# Mutating an antibody Fv against a thioredoxin-like domain

The surface this antibody covers belongs to a thioredoxin-like fold domain-containing protein from a Dehalococcoidia bacterium. It takes in an arginine-bearing helix, a mostly hydrophobic strand with its following loop, and an alanine-rich helix near the C-terminus. All structures and binding outcomes here come from computation rather than experiment.

Target sequence: MAQRELYLYVVDGCETCQRARARLESCKTIAARGTLVVRSLSEPSTKRPAALVGVPSVMLEGEIIAMGTPDCCAVGALLAAMDRE

Starting Fv: VH: DVQLQESGPSLVKPSQTLSLTCSVTGDSVTYFDSSWIRKFPGNRLEYMGYVMDDGYTYYNPSLKSRISITRDTSKNQYYLDLNSVTTEDTATYYCANQEPDYWGQGTLVTVSA VL: DIVLTQSPATLSVTPGNSVSLSCRASQSVSYGLHWYQQKSHESPRLLIKYASILESGIPSRFRGRGRGTRFRLSINSVETEDFGMYFCQQSFSDNLTFGGGTKLEIK

Predicted structure:
Amino acid sequence: MAQRELYLYVVDGCETCQRARARLESCKTIAARGTLVVRSLSEPSTKRPAALVGVPSVMLEGEIIAMGTPDCCAVGALLAAMDRE
Amino acid sequence: DVQLQESGPSLVKPSQTLSLTCSVTGDSVTYFDSSWIRKFPGNRLEYMGYVMDDGYTYYNPSLKSRISITRDTSKNQYYLDLNSVTTEDTATYYCANQEPDYWGQGTLVTVSA
Amino acid sequence: DIVLTQSPATLSVTPGNSVSLSCRASQSVSYGLHWYQQKSHESPRLLIKYASILESGIPSRFRGRGRGTRFRLSINSVETEDFGMYFCQQSFSDNLTFGGGTKLEIK
Repeated sequence: MAQRELYLYVVDGCETCQRARARLESCKTIAARGTLVVRSLSEPSTKRPAALVGVPSVMLEGEIIAMGTPDCCAVGALLAAMDRE
Repeated sequence: DVQLQESGPSLVKPSQTLSLTCSVTGDSVTYFDSSWIRKFPGNRLEYMGYVMDDGYTYYNPSLKSRISITRDTSKNQYYLDLNSVTTEDTATYYCANQEPDYWGQGTLVTVSA
Repeated sequence: DIVLTQSPATLSVTPGNSVSLSCRASQSVSYGLHWYQQKSHESPRLLIKYASILESGIPSRFRGRGRGTRFRLSINSVETEDFGMYFCQQSFSDNLTFGGGTKLEIK
């Protein structure tokens, strides 16, 4: 099973971002299917994706697949749906 | 398997608070994202809001001033309070998980003078 | 808010024929689109999650596909037990919304 990189885009001081990060970082179903990479737009070196319209946002393979505070099961099911394609 | 059961009044007068209980078996409300959905006459479904496993709530903006979703982990229950109801709040109310893929049986609440 | 528009509103079909139901989102929801069936006096039943994943216990004659803003639910060889309401629902954002439904009825 191929490992996928899941990007979580955040800004510093965003409470919703902190909540989303905590939920996704603790998620075993993501760990089984890929790697979570947190990107802060507050860091000068972080390139803003053209598709990004808000934070927090979850990106997979260049596409924003979820916004807000998705739970672990939701992200795991999204990864499974992509594997079927 | 997770099972959900709604309970509460079937008739509420306008301007009162509608209060419903969802009883959960087969999982703990501390590990179960809990939501309320309602179905109006005419088959329109509306997602009302949810409470996450850590206590965070999200409410549909159309209801935000009137709605409260809370839980009691010792009773393995969660609750809907909808304030200041009108006849437009007449609907079948379902409790469910956040997805939702587990639904209660639904309870019809009529708001009538 | 993300608006889901289902078409047609009513679909009349003879059992044994195949049908396709549409759901269009006002903005991209990626794969975050789900399909439910609701028969009279019953709770909604999840059929398809995340555009194309068949829920456990759902017959293989149901198939979902789509991504982004356009989604379809197909029922191959409709059976008498399939008549009822069908709803799409998006979970892309925290403000979950449902489509207006398609009624599948016997012709």

Binder residues are labelled HC (heavy chain) or LC (light chain) and numbered sequentially along each chain, not by an antibody scheme. At the start, the HC faces target R19 and R23, while the LC lies across the E63–M67 strand and the helix beginning around A74. Each step mutates the reference, meaning the best design so far.

## 1. HC D53->Y

The binder with HC D53->Y is predicted to underperform the reference. In CDR-H2, D53 forms a salt bridge with target R23, and the variant has no reliable pose. Tyrosine removes the negative charge and adds bulk, which probably makes it a poorer partner for the arginine. D53 stays.

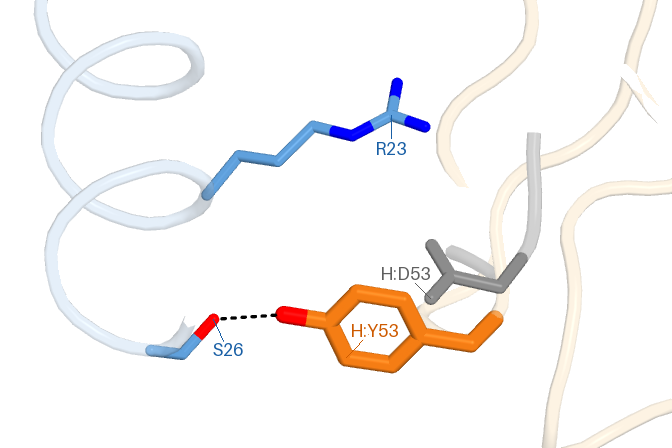
HC D53->Y near target R23 and S26, with the old side chain in gray, the new one in orange and target residues in blue. In every panel, a dashed line is a polar contact in that particular model; a bond that most other predictions lack is treated as absent in the text.

## 2. LC S93->P

Predicted affinity decreases following LC S93->P. This CDR-L3 serine only grazes target M67, and the proline variant cannot be placed with confidence. With so little contact to lose, the likely cause is backbone geometry: proline could distort the loop where neighbouring LC F92 hydrogen-bonds to the M67 main chain. The mutation is dropped.

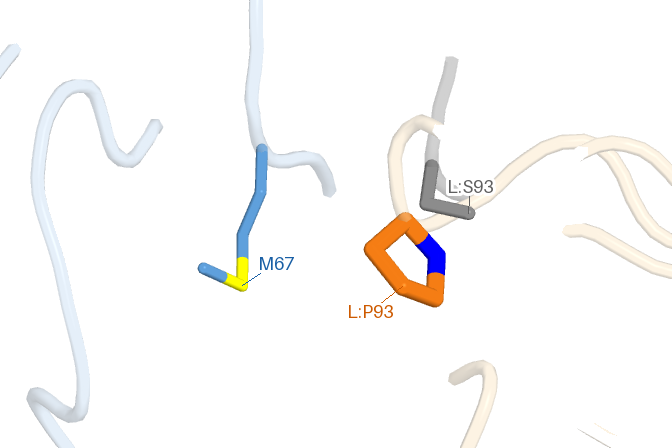
LC S93->P laid onto the earlier design's pose, beside target M67.

## 3. LC S52->N

The LC S52->N variant is expected to bind the target more readily than the reference. In CDR-L2, S52 makes a backbone hydrogen bond to target R84. Asparagine hydrogen-bonds to the backbone of target A81 and rests against A81 and R84, while LC D94 gains contact with target G68. A slightly longer polar side chain seems well suited to reaching the end of this helix. N52 enters the reference.

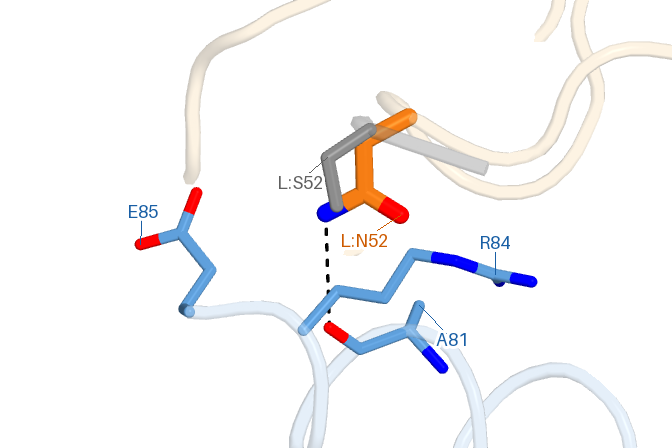
LC S52->N with target A81, R84 and E85.

## 4. LC S30->V

The computed effect of LC S30->V on binding is strongly detrimental. S30, in CDR-L1, hydrogen-bonds to target E63 and lies against I65; with valine, no dependable pose emerges. Valine might look like a match for I65, but it has no hydroxyl to offer the glutamate, and its branch may crowd the strand. Serine is retained.

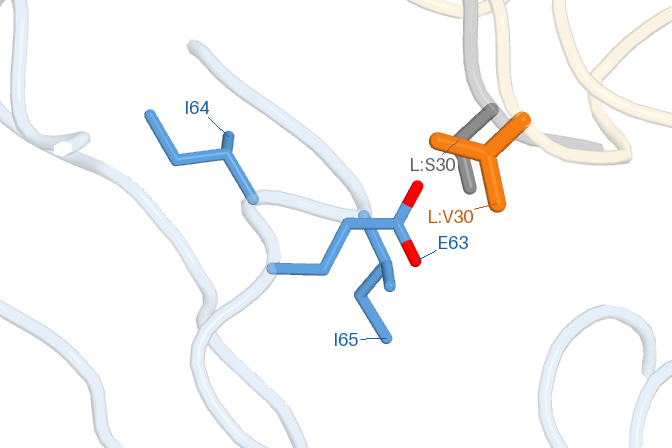
LC S30->V beside target E63, I64 and I65.

## 5. LC G32->N

With LC G32->N, the binder is predicted to be a tighter partner. This CDR-L1 glycine hardly reaches target L78. Asparagine contacts L78 and hydrogen-bonds to the backbone of target I65, and HC M52 recovers a contact with target T69. The amide appears to use empty space to reach a polar main-chain group on an otherwise greasy strand. N32 is carried forward.

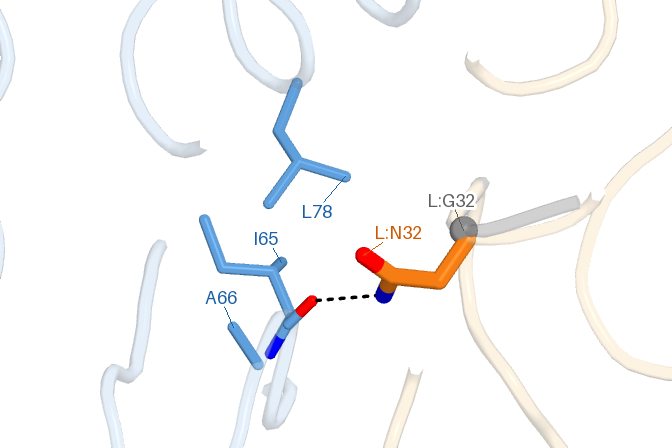
LC G32->N with target I65, A66 and L78.

## 6. HC D54->W

The binder with HC D54->W falls far below the reference in predicted binding. D54, in CDR-H2, forms a salt bridge with target R19, and the tryptophan variant has no trustworthy pose. As in step 1, a large neutral ring replaces an acid facing an arginine, so lost charge pairing, crowding or both may be responsible. D54 stays.

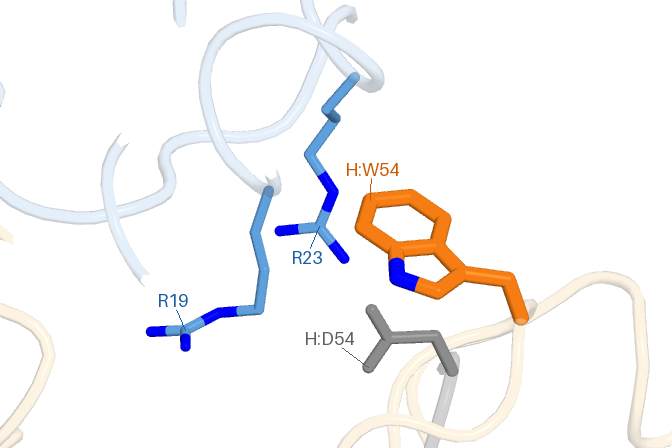
HC D54->W near target R19 and R23.

## 7. LC F92->V

Modelled affinity drops sharply following LC F92->V. The CDR-L3 phenylalanine lies along target I64, I65, A66 and M67, and its backbone hydrogen-bonds to that of M67. The variant's placement is uncertain. Valine is short and branches right beside the main chain, so it may cover the strand poorly or disturb the backbone pairing. The reference is unchanged.

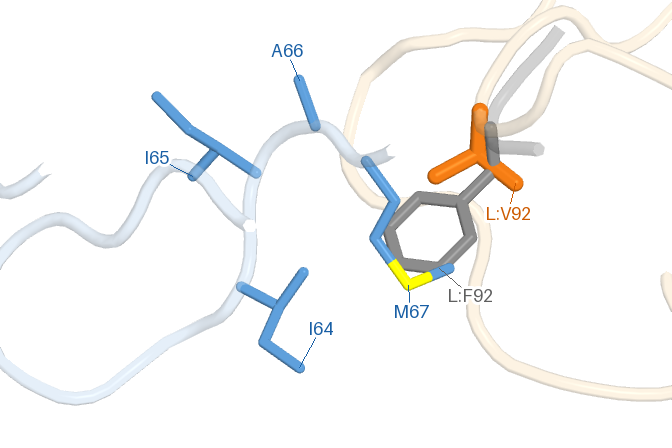
LC F92->V along target I64, I65, A66 and M67.

## 8. LC Y31->L

The LC Y31->L variant is predicted to bind more readily than the reference. In CDR-L1, Y31 touches target A81, M82 and E85; leucine keeps the nonpolar A81 and M82 contacts. Meanwhile, LC S30 regains its hydrogen bond to target E63, and framework residue LC R67 gains a salt bridge with target E85. The smaller side chain plausibly fits the helix while leaving room for these polar pairings. L31 joins the reference.

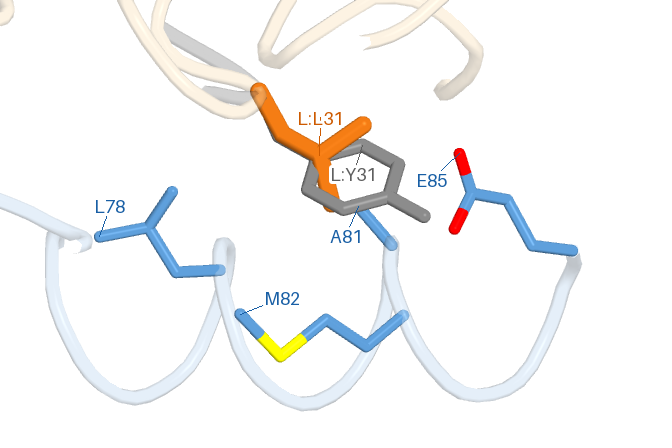
LC Y31->L with target L78, A81, M82 and E85.

## 9. LC D94->L

The predicted effect of LC D94->L is severely unfavorable. D94, in CDR-L3, touches target G68 and hydrogen-bonds to T69, including its backbone. The variant adopts a different pose, with leucine against target E15, T16 and R19 and a backbone hydrogen bond to E15. The hydrogen bonds from LC S30 to target E63 and from LC F92 to target M67 disappear. This suggests that the aspartate helps hold the LC in register along the strand, and it is kept.

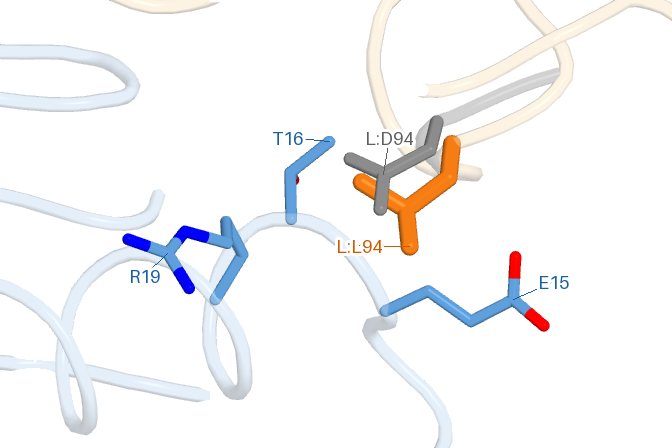
LC D94->L near target E15, T16 and R19, with the old binder laid onto the new pose.

## 10. LC L31->I

With LC L31->I, the binder is expected to be a much looser partner. Leucine sits against target A81 and M82, whereas its isomer yields no reliable pose. Size and hydrophobicity barely change, which points to shape: isoleucine branches at the beta carbon, unlike leucine or tyrosine, and may fit the loop or helix surface badly. L31 remains.

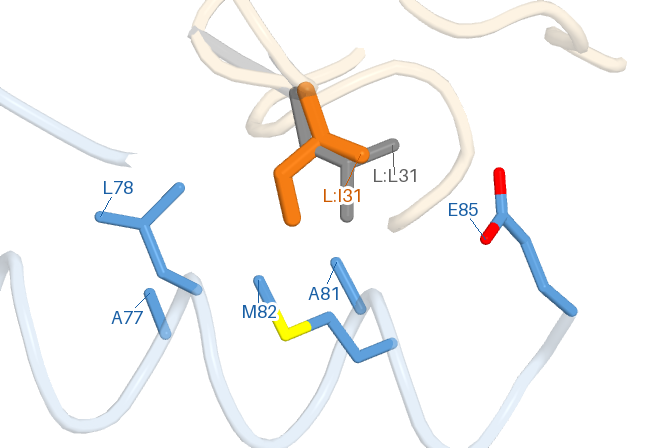
LC L31->I laid onto the earlier design's pose, with target A77, L78, A81, M82 and E85.

## 11. LC Y50->L

The binder with LC Y50->L is predicted to underperform the reference by a wide margin. This CDR-L2 tyrosine covers target A74, A77 and L78, and the variant cannot be positioned confidently. The small alanines probably leave a flat patch that a broad ring covers better than leucine can. Tyrosine is retained.

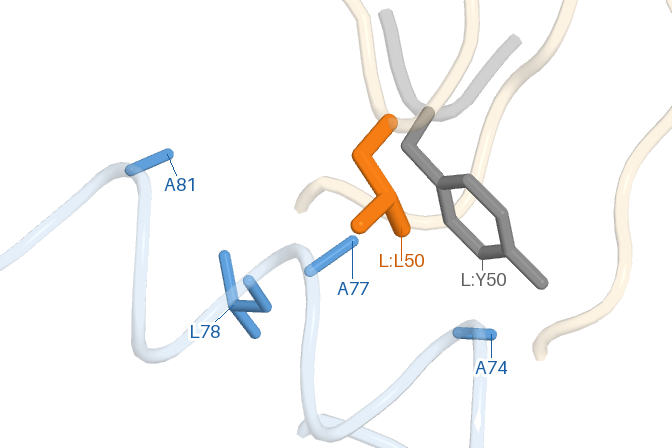
LC Y50->L with target A74, A77, L78 and A81.

## 12. HC Y50->R

Computed affinity is roughly maintained following HC Y50->R. At this CDR-H2 position, both tyrosine and arginine merely brush target T69. HC M52 loses contact with target R23, at little apparent cost. Position 50 seems peripheral enough to tolerate the swap, and the reference keeps tyrosine.

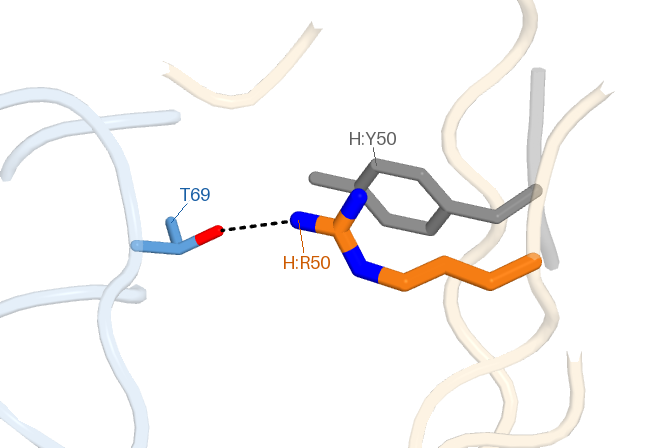
HC Y50->R beside target T69.

## 13. LC N52->Y

The LC N52->Y variant is predicted to bind far less readily than the reference. Asparagine nestles against target A81 and R84 and hydrogen-bonds to the A81 backbone; tyrosine gives no credible pose. The ring is probably too large for a site that accepts serine and favors asparagine. N52 stays.

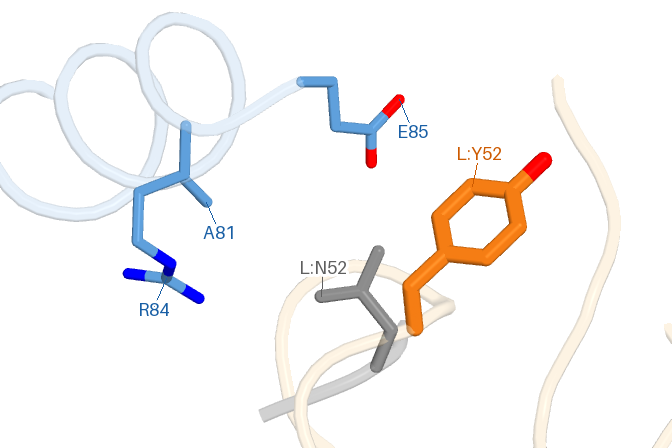
LC N52->Y with target A81, R84 and E85.

## 14. LC S93->I

The modelled effect of LC S93->I is about neutral. Like serine, isoleucine only skims target M67, so the added hydrophobic surface finds little use. Tolerance of this larger residue supports the idea that proline's problem lies in the backbone. The mutation is not adopted.

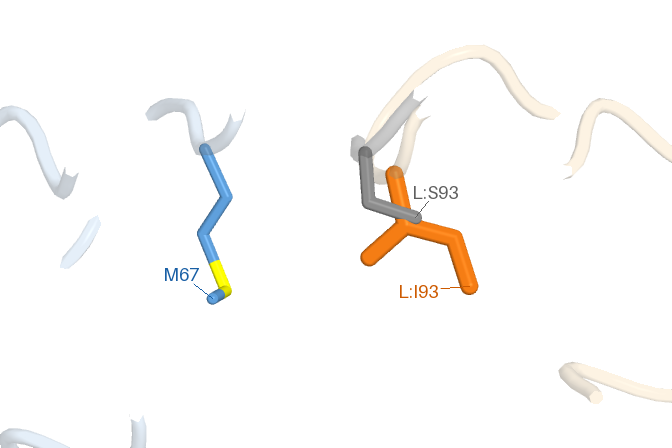
LC S93->I beside target M67.

## 15. HC Y56->D, LC F92->L and LC S93->D

With HC Y56->D, LC F92->L and LC S93->D together, the binder is predicted to be a tighter partner. In CDR-H2, D56 keeps tyrosine's contact with target R19 and adds a salt bridge to it. LC L92 gives up target I64, I65 and A66 but preserves the packing and backbone hydrogen bond with M67, against which LC D93 now also rests. HC M52 loses contact with target R23, and LC N32 with target L78.

The new charge pair is a plausible contributor, but no variant separates the mutations, so none can take the credit. In this combination position 92 does without a ring, hinting that valine's short, branched shape is the trouble in step 7. All three mutations are kept.

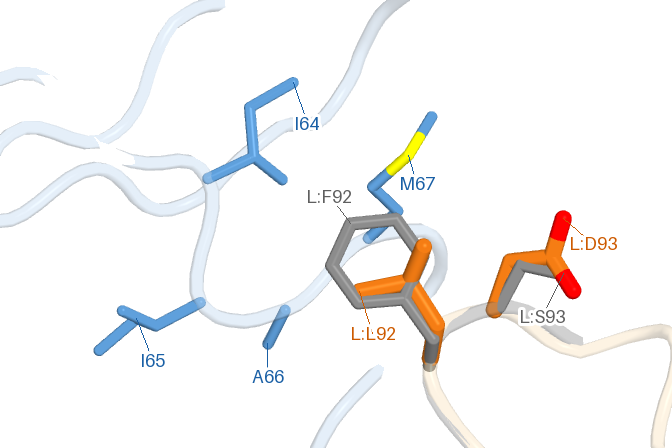
LC F92->L and LC S93->D with target I64, I65, A66 and M67.

## The final design

The best design overall comes from step 15 and carries HC Y56->D with LC Y31->L, G32->N, S52->N, F92->L and S93->D. Its predicted binding is far better than that of the starting Fv, and its interface is modelled with confidence.

Final Fv: VH: DVQLQESGPSLVKPSQTLSLTCSVTGDSVTYFDSSWIRKFPGNRLEYMGYVMDDGDTYYNPSLKSRISITRDTSKNQYYLDLNSVTTEDTATYYCANQEPDYWGQGTLVTVSA VL: DIVLTQSPATLSVTPGNSVSLSCRASQSVSLNLHWYQQKSHESPRLLIKYANILESGIPSRFRGRGRGTRFRLSINSVETEDFGMYFCQQSLDDNLTFGGGTKLEIK

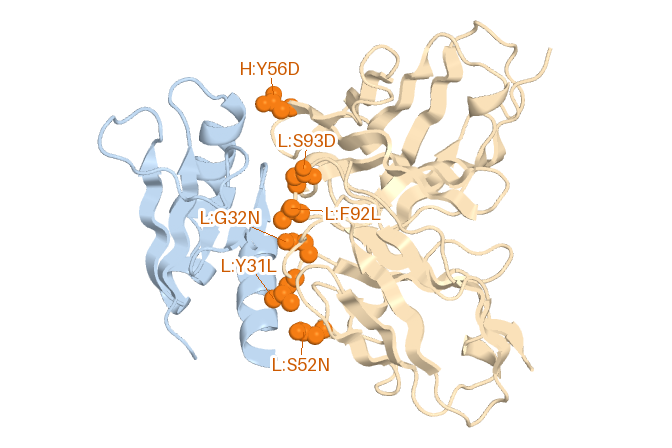
The final complex, with the target in pale blue, the binder in pale orange and side chains that differ from the start as orange spheres.

## What this target wants from a binder

At the arginine-bearing helix, the predictions favor acids: HC D33 and D53 pair with target R23, and HC D54 and D56 with R19. Replacing D53 or D54 with an aromatic residue is disfavored, while D33 is untested and D56 is tested only in combination.

Along the strand and loop, they favor small polar side chains and main-chain pairing. LC S30 sits by target I65, LC N32 bonds to the I65 backbone, and LC D94 to T69. Phenylalanine or, in the final combination, leucine at LC 92 supports the backbone bond to target M67.

On the C-terminal helix, they favor tyrosine at LC 50 over target A74, A77 and L78, leucine at LC 31 against A81 and M82, and asparagine at LC 52 by A81 and R84. LC R67, also untested, pairs with target E63 and E85.

The substitutions to avoid, by these predictions, are the beta-branched ones tried at LC 30, 31 and 92, leucine at LC 50 or 94, tyrosine at LC 52 and proline at LC 93. Apart from that proline, LC 93 and HC 50 appear tolerant of the changes tried.